# Editing an antibody against Listeria CheY

The surface this antibody covers runs across a helix, a neighboring strand and the loops beside them, mixing exposed hydrophobic side chains with polar and charged ones. It belongs to the chemotaxis protein CheY of Listeria monocytogenes serovar 1/2a.

Target sequence: MLKLLIVDDAMFMRTMIKNIVKDSDFEVVAEAENGLEAVKKYDEVKPDIVTLDITMPEMDGLEALAQIMAKDPSAKVIMCSAMGQQGMVVDAIKKGAKDFIVKPFQADRVLEALEKAAK

Starting antibody Fv: VH: EVQLVESGGGLVQPGRSLRLSCAASGFTIDDYIMNWVRQAPGKGLEWVSGILTLIGRTSYADSVQGRFTISRDNGKNSLYLQMNSLRAEDTALYFCAKEDLEDGKGGSFDVWGQGTMVTVSS VL: QSELTQPRSVSGSPGQSVTISCTGSSSNSLAGLQVHWYQQHPGKAPKLLISGNSNRPSGVPDRFSGSKSGNTASLTISGLQAEDEADYYCQSLDVSTQTWVFGTGTDVTVL

Folding the sequences together gives this model.
Amino acid sequence: MLKLLIVDDAMFMRTMIKNIVKDSDFEVVAEAENGLEAVKKYDEVKPDIVTLDITMPEMDGLEALAQIMAKDPSAKVIMCSAMGQQGMVVDAIKKGAKDFIVKPFQADRVLEALEKAAK
Amino acid sequence: EVQLVESGGGLVQPGRSLRLSCAASGFTIDDYIMNWVRQAPGKGLEWVSGILTLIGRTSYADSVQGRFTISRDNGKNSLYLQMNSLRAEDTALYFCAKEDLEDGKGGSFDVWGQGTMVTVSS
Amino acid sequence: QSELTQPRSVSGSPGQSVTISCTGSSSNSLAGLQVHWYQQHPGKAPKLLISGNSNRPSGVPDRFSGSKSGNTASLTISGLQAEDEADYYCQSLDVSTQTWVFGTGTDVTVL
């Protein structure tokens, strides 16, 4: 089982990802509601992969990505975006994110992104 | 000057293949999401395919899924559309377009080429 | 299947205002989505006119304005001029496929 950290300030969105991955090779080992909590839980849990929402209170996903990548350049991070955030997605990939998924989530797209990034 | 120039259109028979090219100048496609949009004669606009050029992540309209392949060569600053198993309904003027990535404007197409015509007829 | 519905045609005299609607379907509401607008003159490529519901790109005259309320986006051309005679398309997300969709198109005639 690969360890998944889910980061999104909306509980509904975290629940959607949990439901998508429940019969997969990914086990949700932690959740975070903002970028500060994400950085902390990354260190505590040492996940194999992270799904990281772009827009969050306290610390947004781009800053959280930068801090995670600075601590662990091998981190495997998938950004979560709304349509209309494509510029932030490109910026995240330049900062080391492996891929992205778009809200509202499609199960096949989410699983494909997770599986490719985990390889 | 920011510019997109399509080429490779022509008359082909159903079931055959054609490869379209789009040369970009005045900007680097590496930083953008690039798209193909088509317009059948006398009809409206239809989105065909897009690619995030930095990592090669692609997407396709249902009408072309499995038959068309979008690709890029960042070194040549060029976008491609490989069109296989062509059908009469693929007859259209094919545009390449650049997405605007500015916050709040994402998904809009701010630069368009003039298009290249593909005619699929017996 | 998602479709953005526009009136087939609208017309107005020079100096008047026209409004073009763009309506989502019951299965693909525009509420919460961004809508973009394009102008296309005959034989020419589309040109971005409005992005993000209401943002006017540099070089687009201020007589063009966009708005959205619920499931309907609107493009308004105030002070209609002869050069505004063209086709107009809205564009937004097809939520079910996460792909782009254009509206059916509106032919604007200046009388």
């Amino acid at each position: 089982m690969l360890k998944l950290l889910i980061v999104d300030d909306a509980m509904f969105m975290r629940t959607m990802i949990k439901n998508i991955v429940k019969d997969s090779d990914f086990e949700v080992v932690a959740e975070a509601e903002n970028g500060l909590e994400a950085v902390k839980k990354y260190d505590e849990v040492k996940p194999d992969i992270v799904t990281l929402d772009i827009t969050m209170p306290e610390m947004d996903g781009l800053e959280a990505l930068a801090q995670i990548m600075a601590k662990d350049p091998s981190a495997k991070v998938i950004m979560c975006s709304a349509m209309g955030q494509q510029g932030m997605v490109v910026d995240a990939i330049k900062k080391g994110a492996k891929d992205f998924i778009v809200k509202p989530f499609q199960a096949d797209r989410v699983l494909e992104a997770l599986e490719k990034a985990a390889k | 000057e920011v510019q997109l120039v399509e080429s490779g259109g022509g008359l082909v028979q159903p079931g055959r293949s054609l490869r379209l090219s789009c040369a970009a100048s005045g900007f680097t496609i590496d930083d953008y999401i690039m798209n193909w949009v088509r317009q059948a004669p006398g009809k409206g606009l239809e989105w065909v395919s897009g690619i995030l050029t930095l990592i090669g992540r692609t997407s396709y309209a249902d009408s072309v899924q499995g038959r068309f392949t979008i690709s890029r060569d960042n070194g040549k600053n060029s976008l491609y559309l490989q069109m296989n198993s062509l059908r009469a309904e693929d007859t259209a003027l094919y545009f390449c377009a650049k997405e605007d990535l500015e916050d709040g404007k994402g998904g809009s197409f701010d630069v368009w080429g003039q298009g290249t015509m593909v005619t699929v007829s017996s | 299947q998602s479709e953005l519905t526009q009136p087939r045609s609208v017309s107005g005299s020079p100096g008047q205002s026209v409004t073009i609607s763009c309506t989502g379907s019951s299965s693909n509401s525009l509420a919460g989505l961004q809508v973009h607008w394009y102008q296309q003159h005959p034989g020419k490529a589309p040109k971005l006119l409005i992005s993000g519901n209401s943002n006017r790109p540099s070089g687009v005259p201020d007589r063009f304005s966009g708005s959205k309320s619920g499931n309907t986006a609107s493009l308004t051309i105030s002070g209609l001029q002869a050069e505004d005679e063209a086709d107009y398309y809205c564009q937004s997300l097809d939520v079910s496929t996460q792909t782009w969709v254009f509206g059916t198109g509106t032919d604007v005639t200046v009388l």

Antibody residues are marked HC for heavy chain or LC for light chain, and unmarked residues belong to CheY. Numbering is sequential along each chain and follows no antibody scheme. All structures and outcomes here are computed, and none has been confirmed by experiment.

## HC D103M

HC D103, in CDR-H3, has no steady contact with CheY. Is methionine here bad news for binding?

Yes, predicted binding suffers, and the starting design stays. The mutant cannot be placed reliably on CheY, so contacts offer no explanation. This loop position may prefer a polar side chain.

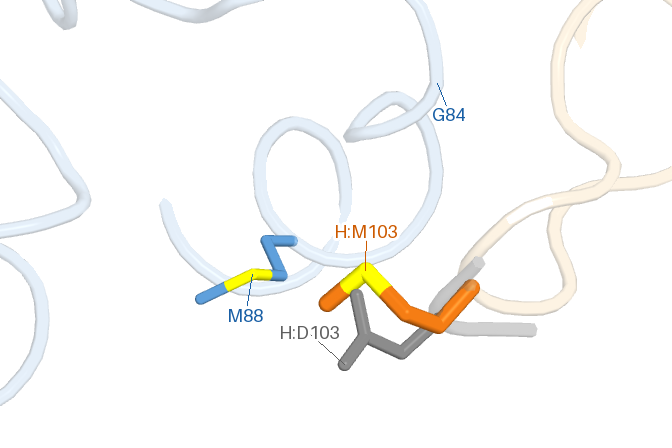
HC D103M is shown near G84 and M88, with the old side chain gray, the new one orange and CheY residues blue. Only one of the repeated predictions is pictured each time, with dashes for its possible hydrogen bonds; the discussion ignores those that don't recur across predictions.

## HC L54I and LC L93S/W100Y

HC L54, in CDR-H2, rests against I93 and K94 on the helix, while LC L93 and LC W100, in CDR-L3, lie against M83. How does changing them to isoleucine, serine and tyrosine rate?

Highly beneficial, by prediction, and this mutant becomes the best design so far. HC I54 keeps the same partners, LC S93 only grazes M83, and LC Y100 hydrogen-bonds to Q86. HC K105 also gains a backbone hydrogen bond with G87. Less bulk around M83 may let CDR-H3 settle against the helix, but no single edit can take the credit.

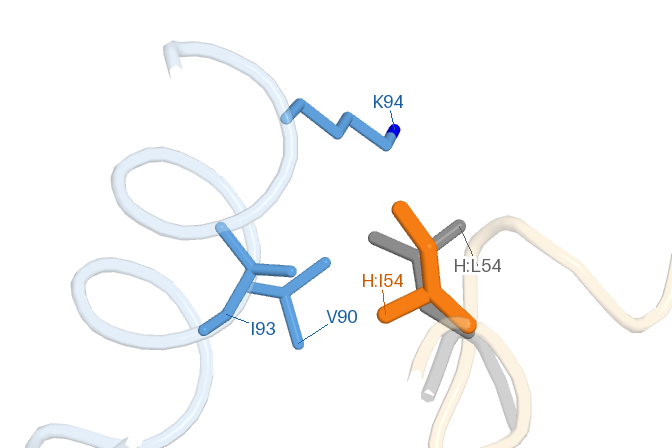
HC L54I is shown with CheY's V90, I93 and K94.

## LC Y100L

LC Y100 now hydrogen-bonds to Q86. Does leucine in its place leave binding intact?

No, it impairs predicted binding, so tyrosine stays. Leucine loses the bond and only brushes M83. It is probably too small to fill the space that an aromatic ring occupies.

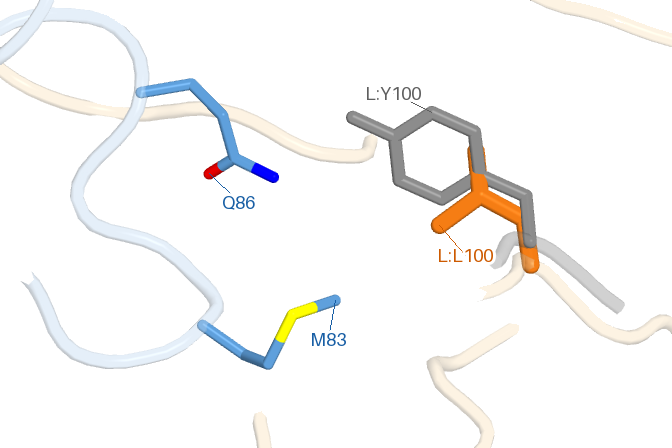
LC Y100L is shown with CheY's M83 and Q86.

## HC D100N

HC D100, in CDR-H3, makes no lasting contact with the target. Is asparagine bad news here?

No, good news: predicted binding rises, and the edit is carried forward. Asparagine has no steady contact either, so contacts do not explain the gain. Removing a negative charge while keeping the shape may help the loop adopt its bound form.

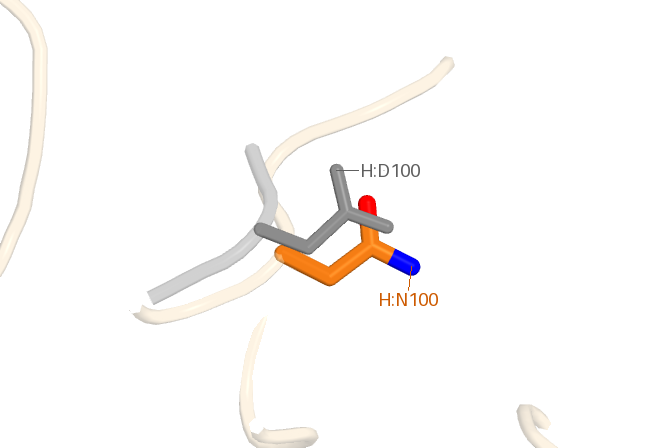
HC D100N is shown with no CheY residue close enough to draw.

## LC A31I

LC A31 sits in CDR-L1 without a steady partner on CheY. How does the bulkier isoleucine rate?

Neutral, most likely: predicted binding hardly moves, and alanine stays. Isoleucine finds no partner either, so its extra hydrophobic surface apparently goes unused.

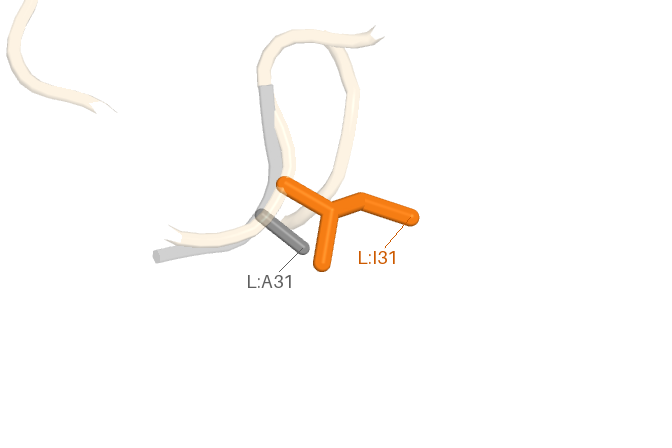
LC A31I is shown with no CheY residue within drawing range.

## HC S108A

HC S108, in CDR-H3, also lacks a steady target contact. Does removing its hydroxyl leave binding intact?

Yes, predicted binding is essentially untouched, and the edit is not kept. Alanine makes no steady contact. Elsewhere, HC I55 gains packing against F100, HC I54 loses K94, and hydrogen bonds from HC G106 to G84 and LC S96 to Q106 disappear. These shifts seem to have little net effect.

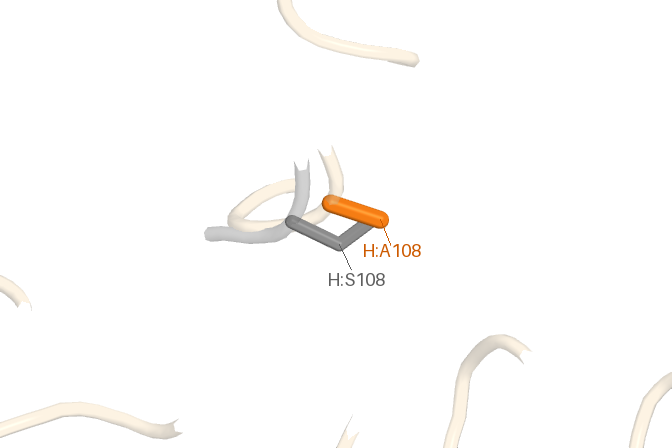
HC S108A is shown with no CheY residue near enough to include.

## LC Q34D

LC Q34, in CDR-L1, has no regular contact with CheY. Is a negatively charged aspartate bad news?

No, computed binding improves, and this mutant becomes the best design so far. Aspartate makes no steady contact, and the backbone bond between HC G106 and G84 is lost, so contacts leave the gain unexplained. Longer-range electrostatics or an effect on neighboring loops may contribute.

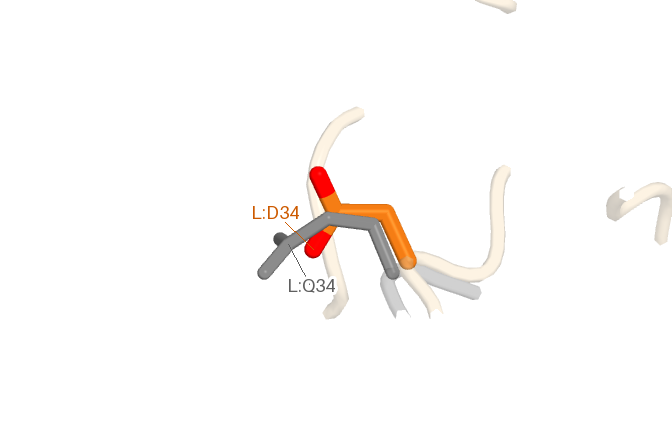
LC Q34D is shown with no CheY residue close enough to draw.

## HC K105T

HC K105, in CDR-H3, bonds through its backbone to the backbone of G87. How does threonine rate as a replacement?

Harmful, according to the prediction, so lysine stays. The bond survives and LC S93 gains packing against M83, leaving no obvious cause among the contacts. Lysine's positive charge or flexibility may matter.

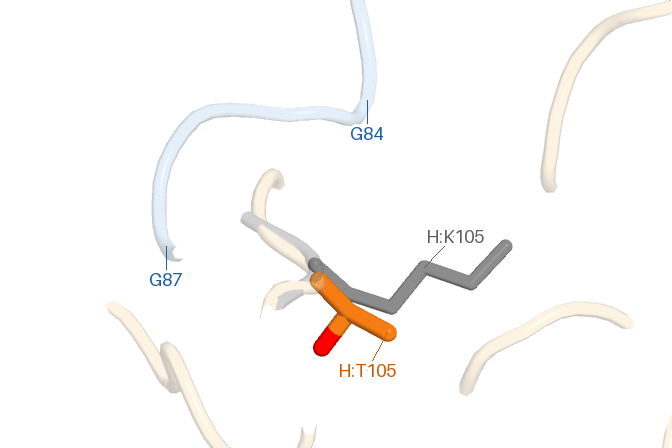
HC K105T is shown with CheY's G84 and G87.

## HC K105E

Glutamate reverses the charge at HC K105, the same backbone partner of G87. Does that leave binding intact?

No, modelled binding weakens, and the edit is dropped. The backbone bond again persists, while HC L52 gains contact with I93 and the HC T58 backbone bonds to R109. Both replacements remove a positive charge, which suggests that the charge helps even without a salt bridge to CheY.

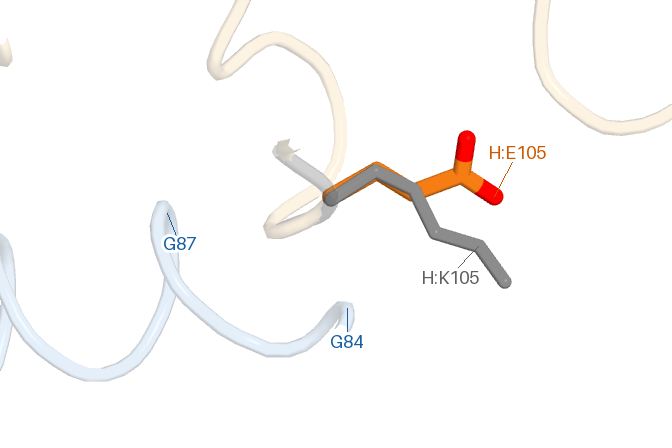
HC K105E is shown with CheY's G84 and G87.

## HC R57M/G107T and LC Q98I

HC R57, in CDR-H2, lies against F100 and hydrogen-bonds to its backbone. HC G107, in CDR-H3, grazes Q86. LC Q98, in CDR-L3, touches M83 and V102 and bonds to the backbones of V102 and P104. Is changing them to methionine, threonine and isoleucine bad news?

Yes, predicted binding suffers badly, and none of the edits is kept. No dependable bound arrangement emerges. Methionine and isoleucine cannot supply the side-chain hydrogen bonds, and threonine may crowd the loop, but this mutant cannot separate those effects.

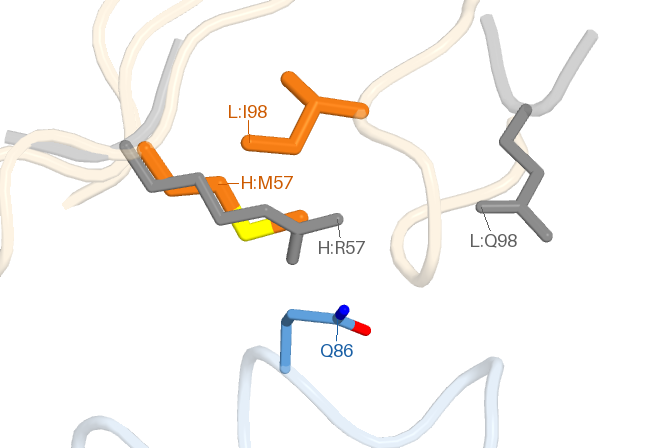
HC R57M and LC Q98I are shown with CheY's Q86, with the old binder laid onto the new pose.

## HC G106T

HC G106, in CDR-H3, lightly touches G84 and Q86. How does threonine rate here?

Very harmful, the prediction says, so glycine stays. Threonine bonds to the G84 backbone, and CDR-L3 gains packing against M83 and Q106. However, HC G104 loses its backbone bonds with G87 and M88, and HC K105 loses its bond with G87. A branched side chain probably pushes or bends the loop away from the helix.

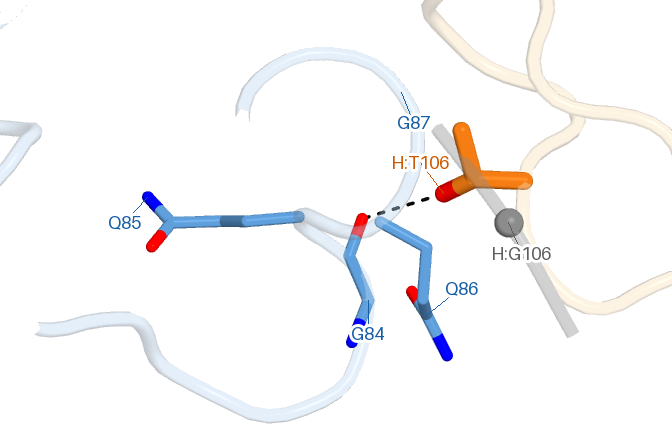
HC G106T is shown with CheY's G84, Q85, Q86 and G87.

## LC Y100W

LC Y100 hydrogen-bonds to Q86. Does restoring the original tryptophan leave binding intact?

Yes, computed binding is about the same, and tyrosine stays. Tryptophan lies against M83 and Q86. LC S93 gains packing with M83 and LC Q98 with Q106, HC G106 bonds to G84, and HC D31 loses packing with K94. Since either ring serves and leucine does not, aromatic bulk seems more important than tyrosine's hydrogen bond.

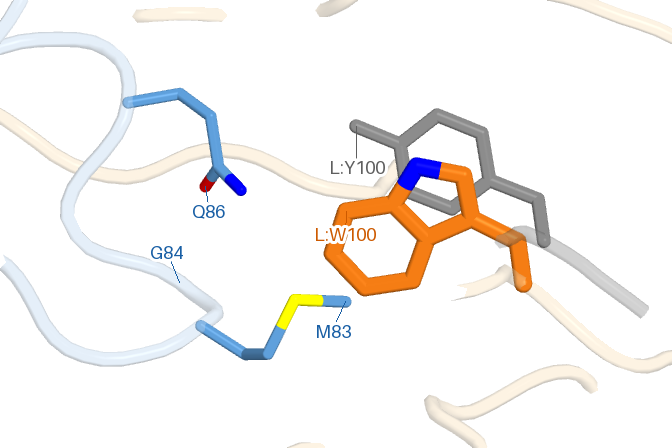
LC Y100W is shown with CheY's M83, G84 and Q86.

## HC R57M

HC R57 touches F100 and bonds to its backbone, while sitting near the similarly charged R109. Is methionine, on its own, bad news?

Yes, predicted binding falls, and arginine stays. Methionine still rests against F100 but loses the hydrogen bond, while HC G106 gains one with G84. Bonding to the strand's backbone appears to be worth more than relief from charge repulsion.

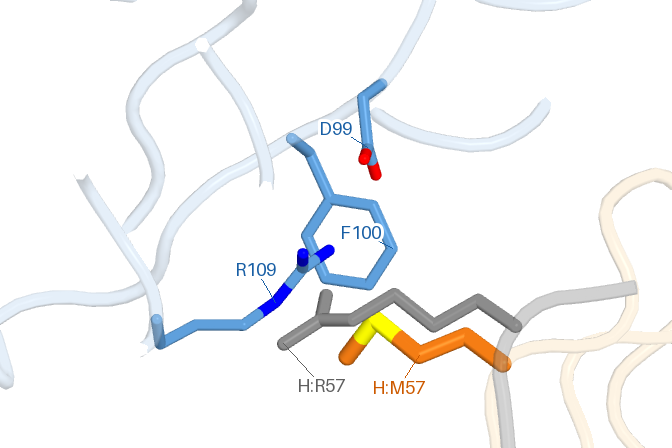
HC R57M is shown with CheY's D99, F100 and R109.

## HC D103N

HC D103 still has no steady partner on CheY. How does asparagine rate in its place?

Neutral in the prediction, so aspartate stays. Asparagine makes no steady contact, although HC G106 gains a backbone bond with G84. Taken with the methionine mutant, this suggests that a small polar residue suits the position, charged or not.

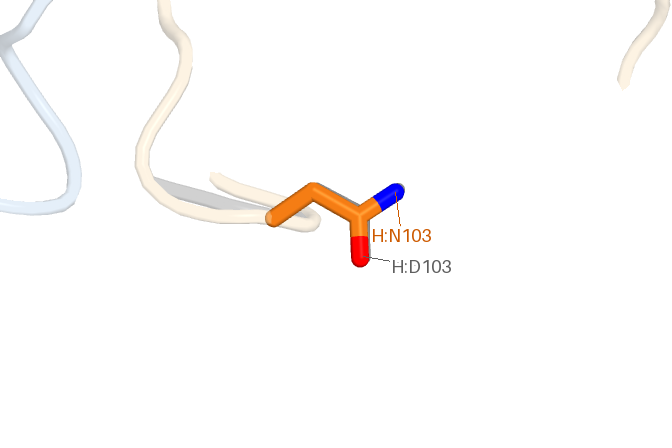
HC D103N is shown with no CheY residue within drawing range.

## HC G104M

HC G104, in CDR-H3, forms backbone hydrogen bonds with G87 and M88. Does adding a methionine side chain leave binding intact?

Yes, modelled binding is essentially unchanged, and glycine stays. Methionine lies against G87, M88 and D91, keeping the bond with M88 but losing the one with G87. The added packing may offset that loss.

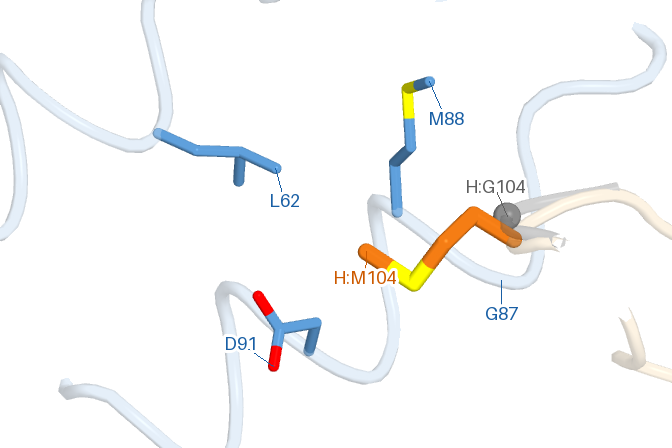
HC G104M is shown with CheY's L62, G87, M88 and D91.

## HC G107S

HC G107 makes only glancing contact with Q86. Is serine bad news here?

Yes, binding is predicted to suffer, so glycine stays. Serine also just grazes Q86, while HC R57 gains a salt bridge with E112 and comes near the positive K116. The contacts give no clear cause, but the loop may need a backbone shape that glycine adopts more easily.

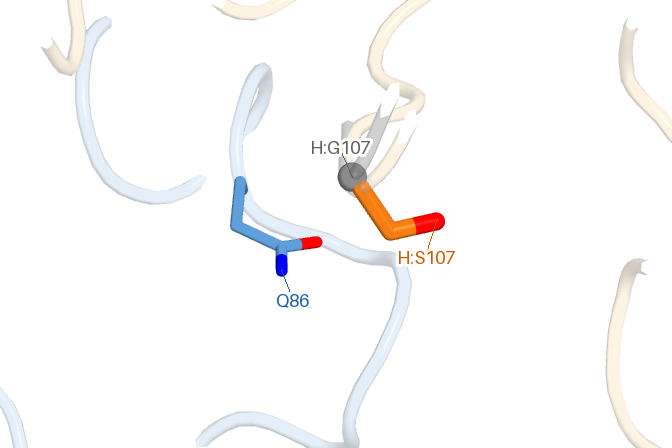
HC G107S is shown with CheY's Q86.

## HC I54A

HC I54 rests against I93 and K94. How does trimming it to alanine rate?

Most likely neutral, with little predicted change, and isoleucine stays. Alanine scarcely reaches I93, but HC L52 gains packing against V90 and HC G106 bonds to G84. These contacts may compensate, so bulk here seems dispensable.

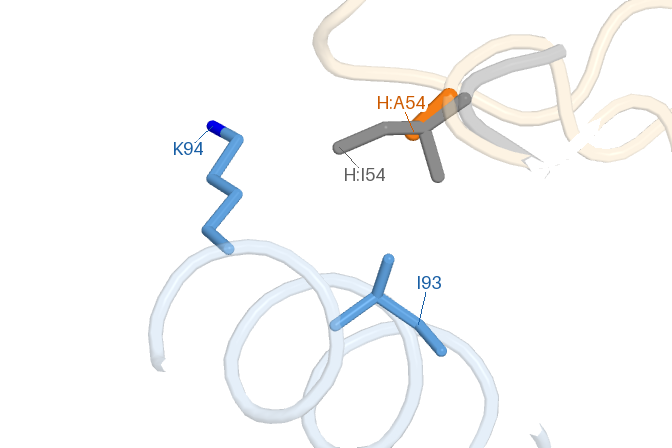
HC I54A is shown with CheY's I93 and K94.

## HC N100D and LC S93D/Y100W

HC N100 has no steady contact, LC S93 grazes M83, and LC Y100 bonds to Q86. Does putting aspartate at the first two and tryptophan at the third leave binding intact?

No, it impairs predicted binding, and the edits are dropped. LC D93 presses against M83, and LC W100 against M83 and Q86. HC R57 pairs with E112 near K116 and LC Q98 gains Q106, while HC D31 loses packing with K94 and HC G104 its bond with M88.

Tryptophan alone is neutral, so suspicion falls on the aspartates. One undoes an earlier gain, and the other puts a charge against hydrophobic M83.

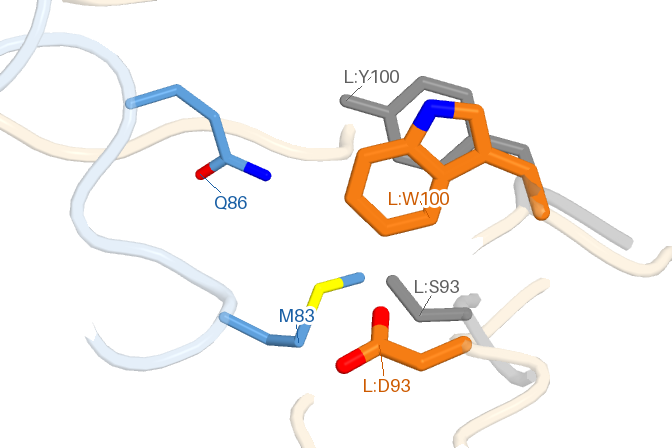
LC S93D/Y100W is shown with CheY's M83 and Q86.

## The resulting design

The best design overall carries HC L54I/D100N and LC Q34D/L93S/W100Y. It is predicted to bind far better than the start, with a confidently modelled interface.

Final sequence: VH: EVQLVESGGGLVQPGRSLRLSCAASGFTIDDYIMNWVRQAPGKGLEWVSGILTIIGRTSYADSVQGRFTISRDNGKNSLYLQMNSLRAEDTALYFCAKENLEDGKGGSFDVWGQGTMVTVSS VL: QSELTQPRSVSGSPGQSVTISCTGSSSNSLAGLDVHWYQQHPGKAPKLLISGNSNRPSGVPDRFSGSKSGNTASLTISGLQAEDEADYYCQSSDVSTQTYVFGTGTDVTVL

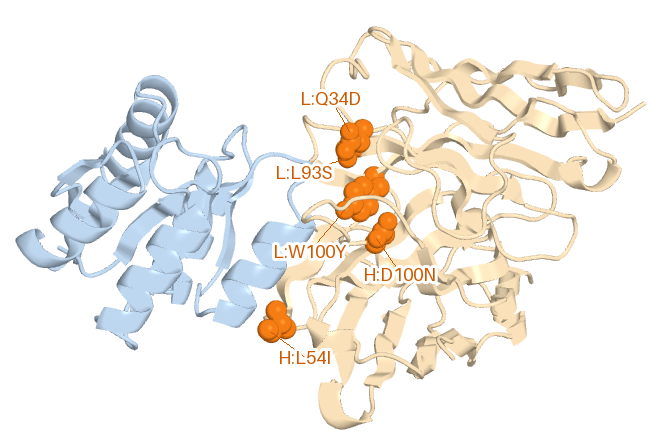
The whole final complex shows CheY in pale blue and the antibody in pale orange, with side chains that differ from the start as orange spheres.

## What does CheY want from a binder?

The predictions favor a CDR-H3 that lays the backbone of HC G104 and HC K105 against the helix at G87 and M88. That loop fares best with lysine at HC 105, glycines at HC 106 and HC 107, asparagine over aspartate at HC 100, and a small polar residue at HC 103.

Hydrophobic HC I33, HC L52, HC I54, HC I55 and HC L101 cover V90, I93 and F100, while HC D31 pairs with K94. Of these, only HC 54 is varied, and it tolerates alanine. Along the strand, the predictions favor hydrogen bonding to the target's backbone from HC R57, and probably from LC Q98, which is never edited alone. In the light chain, they also favor an aromatic ring at LC 100, aspartate at LC 34 and possibly serine at LC 93.

They argue against adding side chains at HC 106 or HC 107, removing the positive charge at HC 105, shrinking LC 100 to leucine, or giving up hydrogen bonds to the strand for hydrophobic contact alone.